# Point mutations in a minibinder against a carrier domain-containing protein

The target was a carrier domain-containing protein from Pseudomonadota, possibly a single domain of it: METAARYSGSKELDIKKEVLAILDEVLSLGGRVSGFDDETPLLGAVPELDSMAVVGVINMLEERFGFIVEDDEIDGSAFATVGSLVEFVAAKLG

The starting design was a 92-residue minibinder: SESRRERRERQRRKDLRIALKIALSELEMIKDLVRAAAASGSEEDREAAEVVIESSKSSDDELYRELRAIGGDYEGLIRAVEERIRELRRLL

Predicted structure:
């Protein structure tokens, strides 16, 4: 059904908006996320995003989306870009 | 059933383990920068790469001290981070 593909794309856009809001809030970016897109690099490129800040982002994601991230489910590759982080969240939401 | 203190400690240990995995990923991400500096033959480029490696390590010094005080399986993760830093420096 063409409808399912359309809903899937719309669902990822909603996830992206929430992920960007969480990044902005946890890292205190002051709205800089408005310039971010799927290809925007995160880990190693955003100075505010160090290893402990990543933990803060994960904790906020768990709270906002209602899932739990186990330590064997995630590494820095999920934080390579905005797109990779959105994909990780989408996979957790299934 | 698990007490509130025990649950908080388990969550903290999970958080710290994830932080170490993220640090390892970050060190892997700068690998291409380190390789390029080594290939350039420029001492200025090598010094800049060393600063980046040391900055990654220095931001974790307090974390490493805290994790070592907890003990146990965290020493293995810390050793992995330290070994990765040594590998990057050997490339220079």
């Amino acid at each position: 059904m063409e409808t399912a593909a359309r809903y899937s794309g719309s669902k990822e856009l909603d996830i992206k908006k929430e992920v960007l809001a969480i990044l902005d809030e946890v890292l205190s970016l002051g709205g800089r996320v408005s310039g971010f897109d799927d290809e925007t690099p995160l880990l190693g490129a955003v100075p505010e995003l160090d290893s402990m800040a990543v933990v803060g982002v994960i904790n906020m994601l768990e709270e906002r989306f209602g899932f739990i991230v186990e330590d064997d489910e995630i590494d820095g590759s999920a934080f390579a870009t905005v797109g990779s982080l959105v994909e990780f969240v989408a996979a957790k939401l299934g | 059933s698990e007490s509130r203190r025990e649950r908080r400690e388990r969550q903290r240990r999970k958080d710290l383990r994830i932080a170490l995995k993220i640090a390892l990923s970050e060190l892997e991400m700068i690998k291409d920068l380190v390789r390029a500096a080594a290939a350039s033959g420029s001492e200025e480029d090598r010094e800049a790469a060393e600063v980046v490696i040391e900055s990654s390590k220095s931001s974790d010094d307090e974390l490493y001290r805290e994790l070592r005080a907890i003990g146990g399986d965290y020493e293995g993760l810390i050793r992995a981070v330290e070994e990765r830093i040594r590998e990057l420096r050997r490339l220079l």

None of these binders was made or tested, so all structures and binding effects are computed predictions.

The site combined hydrophobic target residues (L43, V54, V55 and I74) with acidic ones (E62, D71 and D75), spread over helices and loops. The binder's first helix lay across it, setting I18 and I22 against the hydrophobic surface, while binder K14 and R17 formed salt bridges with target E62 and D71, respectively.

1. The first variant changed S to A at position 59, in the binder's second helix, where serine had no stable target contact. It was predicted to outbind the starting design and was carried forward. A59 rested against target D50, binder S58 hydrogen bonded to D50, and binder I18 and V52 reached target I58 and G44, although some first-helix packing was lost. Alanine favors helices and may have helped the second helix settle against the target.

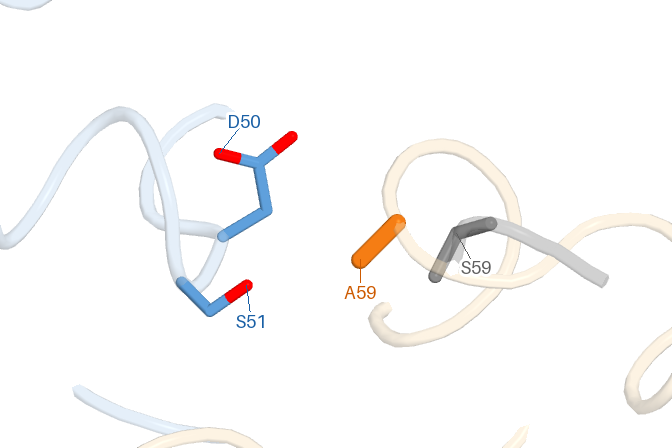
S to A at position 59 beside target D50 and S51, with the old side chain gray, the new one orange and target residues blue. Only one of the repeated predictions is pictured each time, with dashes for its possible hydrogen bonds; the discussion ignores those that don't recur across predictions.

2. S to D at position 25, in the first helix, replaced a serine that hydrogen bonded to the backbone of target G76. Predicted affinity was compromised, and serine stayed. The aspartate kept that bond but lay close to target D75, so repulsion between like charges was the likely cost in this background.

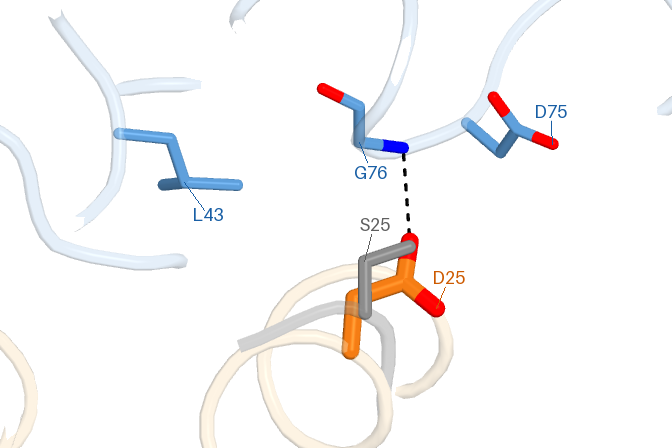
S to D at position 25, with target L43, D75 and G76.

3. This variant combined E to Q at position 26 with S to N at position 58. Binder E26 had only grazed target L43 and G44, while S58 had hydrogen bonded to target D50. Modeled affinity improved over the best design so far, and both mutations were kept. Q26 packed against target L43 and hydrogen bonded to the backbone of L49 and S51, whereas N58 hardly reached D50. An amide can donate hydrogen bonds that a carboxylate cannot, which may have helped, but neither mutation was tried alone.

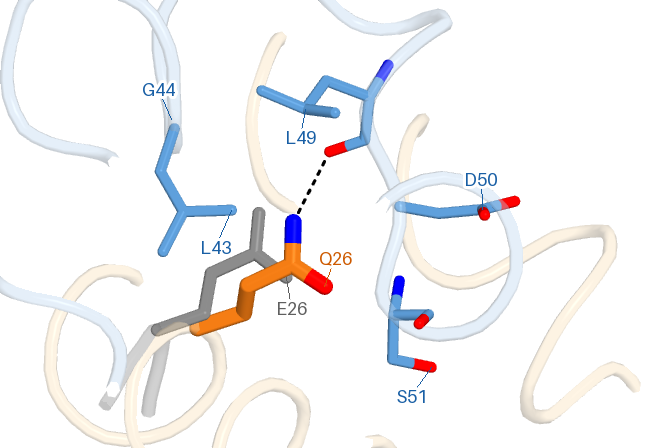
E to Q at position 26, with target L43, G44, L49, D50 and S51.

4. I to L at position 22 altered a first-helix residue nestled among target L43, S51, V54 and D75. Modeling suggested that the binder lost much of its affinity, so isoleucine stayed. Leucine touched the same residues, but binder I18 lost contact with target I74. The contacts hardly explain so large a drop, though the site may need isoleucine's particular branching.

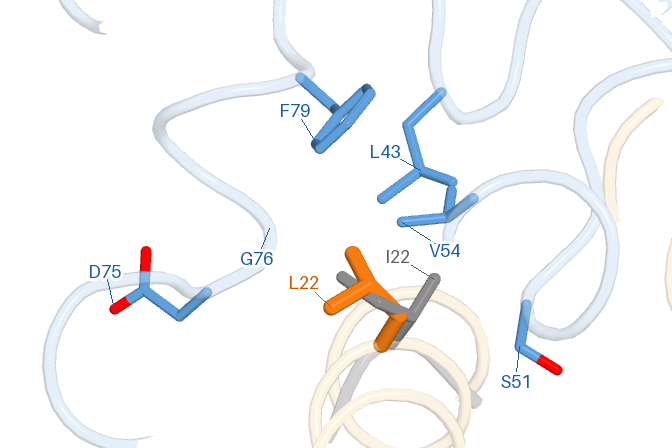
I to L at position 22, with target L43, S51, V54 and D75.

5. E to K at position 54 reversed the charge of a second-helix residue that brushed target P47. Predicted binding was impaired, and the mutation was dropped. Lysine made no lasting target contact, and the contacts offered no clear explanation.

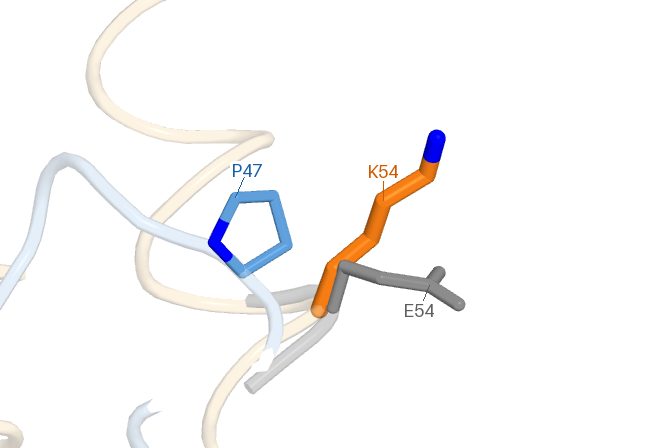
E to K at position 54, with target P47.

6. S to D at position 25 was tried again, now with binder Q26 and N58 present and the serine only skimming target L43 and G76. This variant was predicted to outbind the best design so far and replaced it. D25 hydrogen bonded to the backbone of target G76 without closely approaching D75. The earlier removal of the neighboring negative charge at binder position 26 may have made aspartate easier to accommodate.

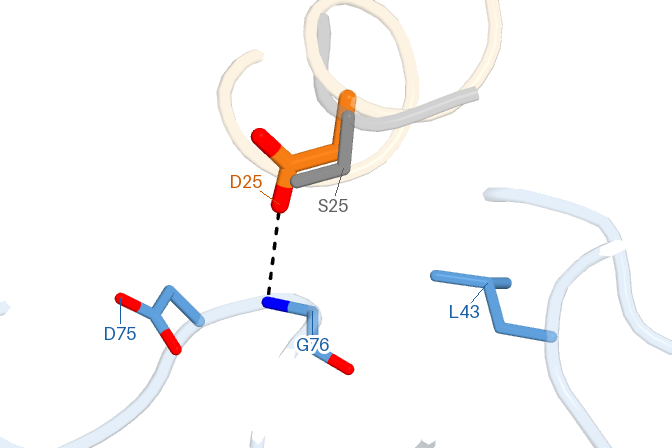
S to D at position 25, with target L43, D75 and G76.

7. Q to H at position 26 replaced the glutamine that lay against target L43 and bonded to the backbone of L49. Computed affinity was compromised, so glutamine stayed. Histidine only grazed target G44, and binder E54 and S55 lost their contacts with target P47. The rigid ring probably could not reach the backbone as the flexible amide had.

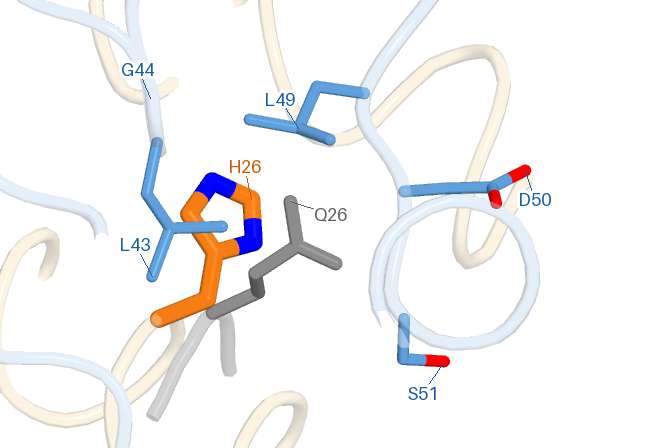
Q to H at position 26, with target L43, G44, L49, D50 and S51.

8. N to R at position 58 changed a second-helix residue in faint contact with target D50 and M52. Predicted affinity fell sharply versus the best design so far, and asparagine stayed. Arginine found no stable partner despite the nearby acid, and binder V51 and V52 came away from target A45 and G44. Its bulk may have unseated the second helix.

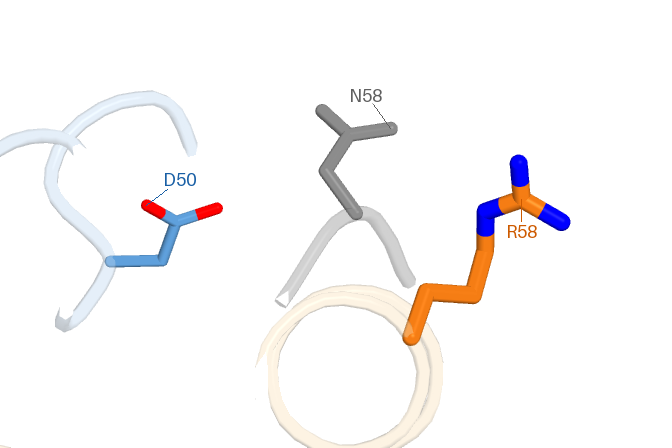
N to R at position 58, with target D50.

9. L to R at position 33 replaced a first-helix leucine that had no consistent contact with the target. Modeling suggested that the binder gained affinity, and the mutation was carried forward. R33 lay against target G44 and hydrogen bonded to its backbone. Arginine's length and hydrogen-donating tip probably let it engage a loop that leucine could not.

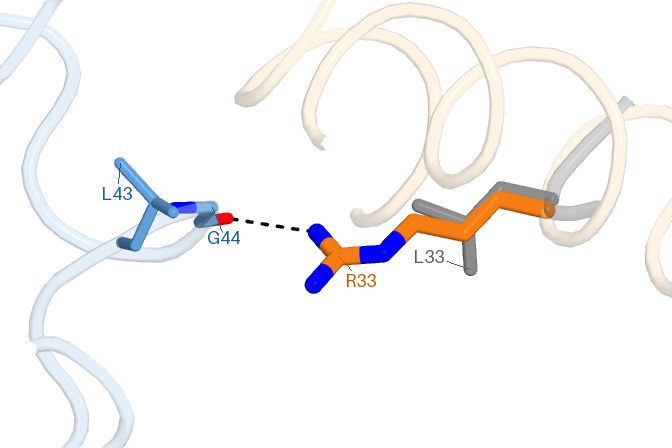
L to R at position 33, with target L43 and G44.

10. A to S at position 59 restored the original residue where alanine had rested on target D50. Predicted binding was essentially preserved, and alanine stayed. Serine now rested on D50 too, suggesting that alanine's earlier advantage had faded once other contacts held the helix in place.

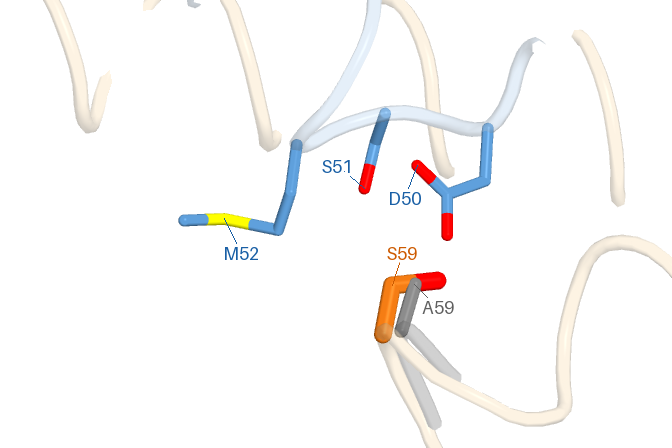
A to S at position 59, with target D50, S51 and M52.

11. R to S at position 17 removed a first-helix arginine that formed a salt bridge with target D71. The variant was predicted to roughly match the best design so far and was not adopted. Serine still touched D71 and hydrogen bonded to it, which may have made up for the lost charge pair.

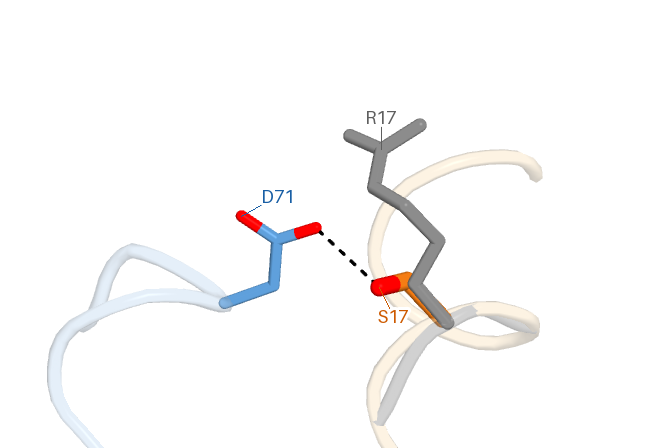
R to S at position 17, with target D71.

12. I to K at position 18 changed a first-helix residue surrounded by target V55, I58, D71 and I74. Predicted affinity was severely compromised, and isoleucine stayed. No reliable bound structure emerged, so lysine's contacts are unknown. Burying a charge in this largely hydrophobic patch was the likely problem.

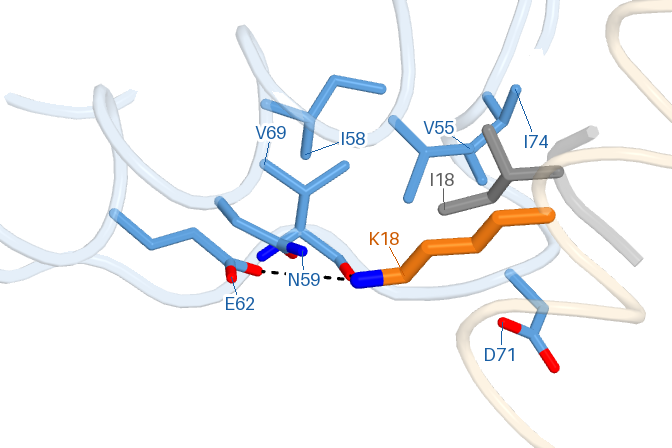
I to K at position 18, with target V55, I58, D71 and I74.

13. Q to K at position 26 again replaced the glutamine that engaged target L43 and the L49 backbone. Modeled affinity was greatly diminished versus the best design so far, so glutamine stayed. Lysine merely brushed target G44, while binder R33 and E54 lost hold of target G44 and P47. Like histidine, it apparently could not reproduce the amide's fit against the loop.

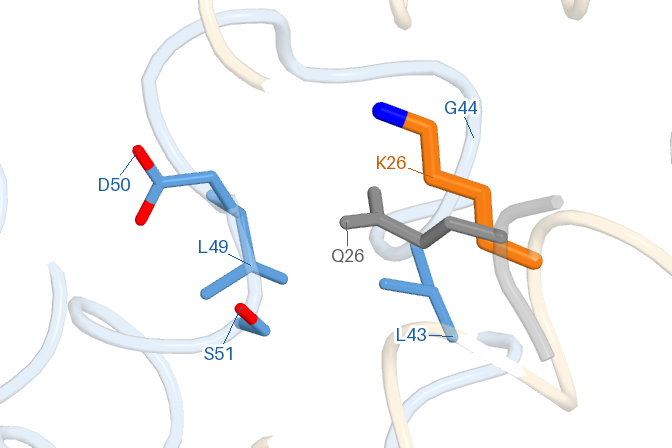
Q to K at position 26, with target L43, G44, L49, D50 and S51.

14. A to G at position 19 removed a first-helix methyl group that lightly touched target S51 and V55. Modeling suggested that the binder retained about the same affinity, and alanine was kept. Glycine made similarly faint contacts, and binder Q26 gained a bond to the backbone of target S51. The methyl group probably contributed little.

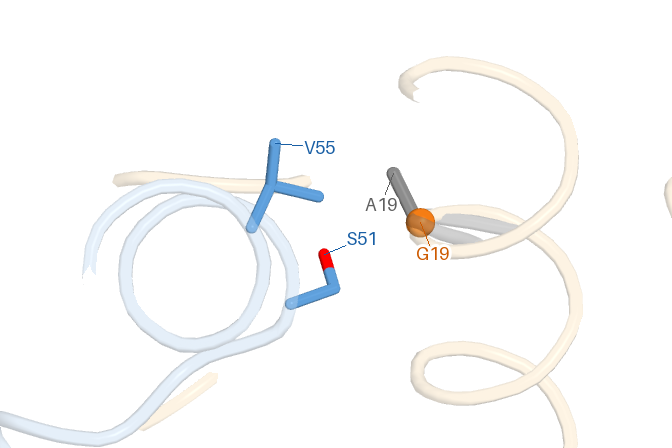
A to G at position 19, with target S51 and V55.

15. D to N at position 15 neutralized a first-helix residue lying against target V55. Computed binding was essentially preserved, and aspartate stayed. Asparagine made the same contact, suggesting that charge mattered little there.

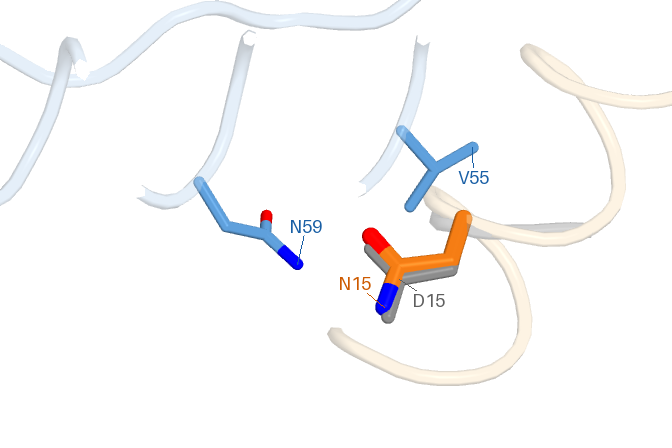
D to N at position 15, with target V55 and N59.

16. S to L at position 55 replaced a second-helix serine that hydrogen bonded to the backbone of target P47. The variant was predicted to fall far short of the best design so far and was dropped. Leucine pressed against target G44 and P47, but serine's bond vanished, as did those from binder Q26 and R33 to target L49 and G44. The larger side chain probably wedged the binder away from the loop.

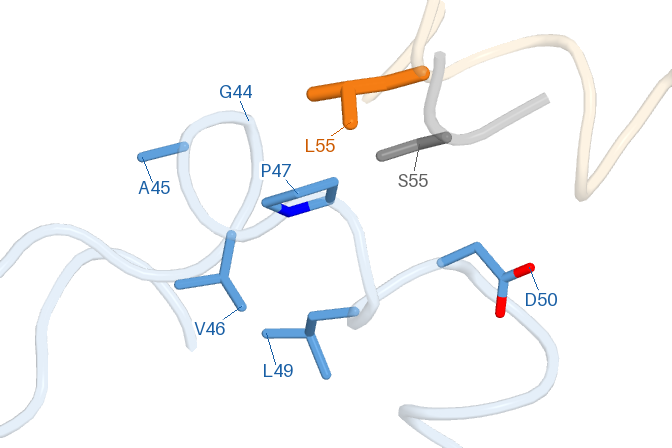
S to L at position 55, with target G44, A45, V46, P47, L49 and D50.

The best design overall carried S to D at position 25, E to Q at position 26, L to R at position 33, S to N at position 58 and S to A at position 59. It was predicted to bind far better than the start, and its sequence was: SESRRERRERQRRKDLRIALKIALDQLEMIKDRVRAAAASGSEEDREAAEVVIESSKNADDELYRELRAIGGDYEGLIRAVEERIRELRRLL

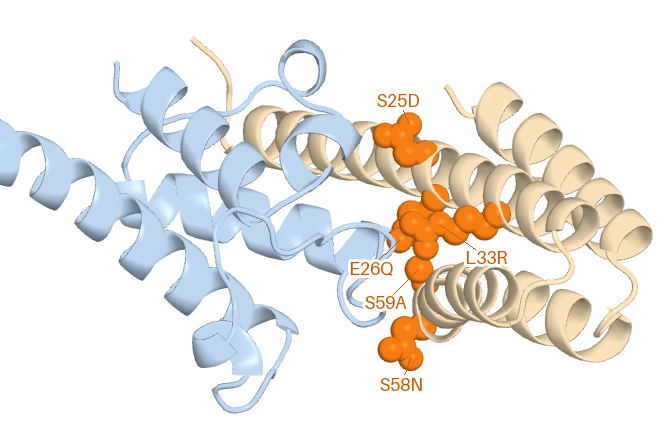
The final complex, with the target pale blue, the binder pale orange and side chains that differ from the start as orange spheres.

Against this target, the predictions favored a hydrophobic center with isoleucine at binder positions 18 and 22. Lysine at the former and even leucine at the latter were very costly. They also favored hydrogen bonds to the backbone of the target's L43 to D50 loop, supplied by the binder's glutamine at 26, long arginine at 33 and small serine at 55. Binder K14 and K21 contacted the acidic flank but were never varied.

The predictions favored aspartate at binder position 25 only in the later background, where it stayed clear of target D75. They disfavored histidine or lysine at binder position 26, lysine at 54, and bulky replacements at 55 or 58, so adding positive charge was no general answer to this acidic target. Binder positions 15, 17, 19 and, in the final background, 59 tolerated the small or polar replacements tried.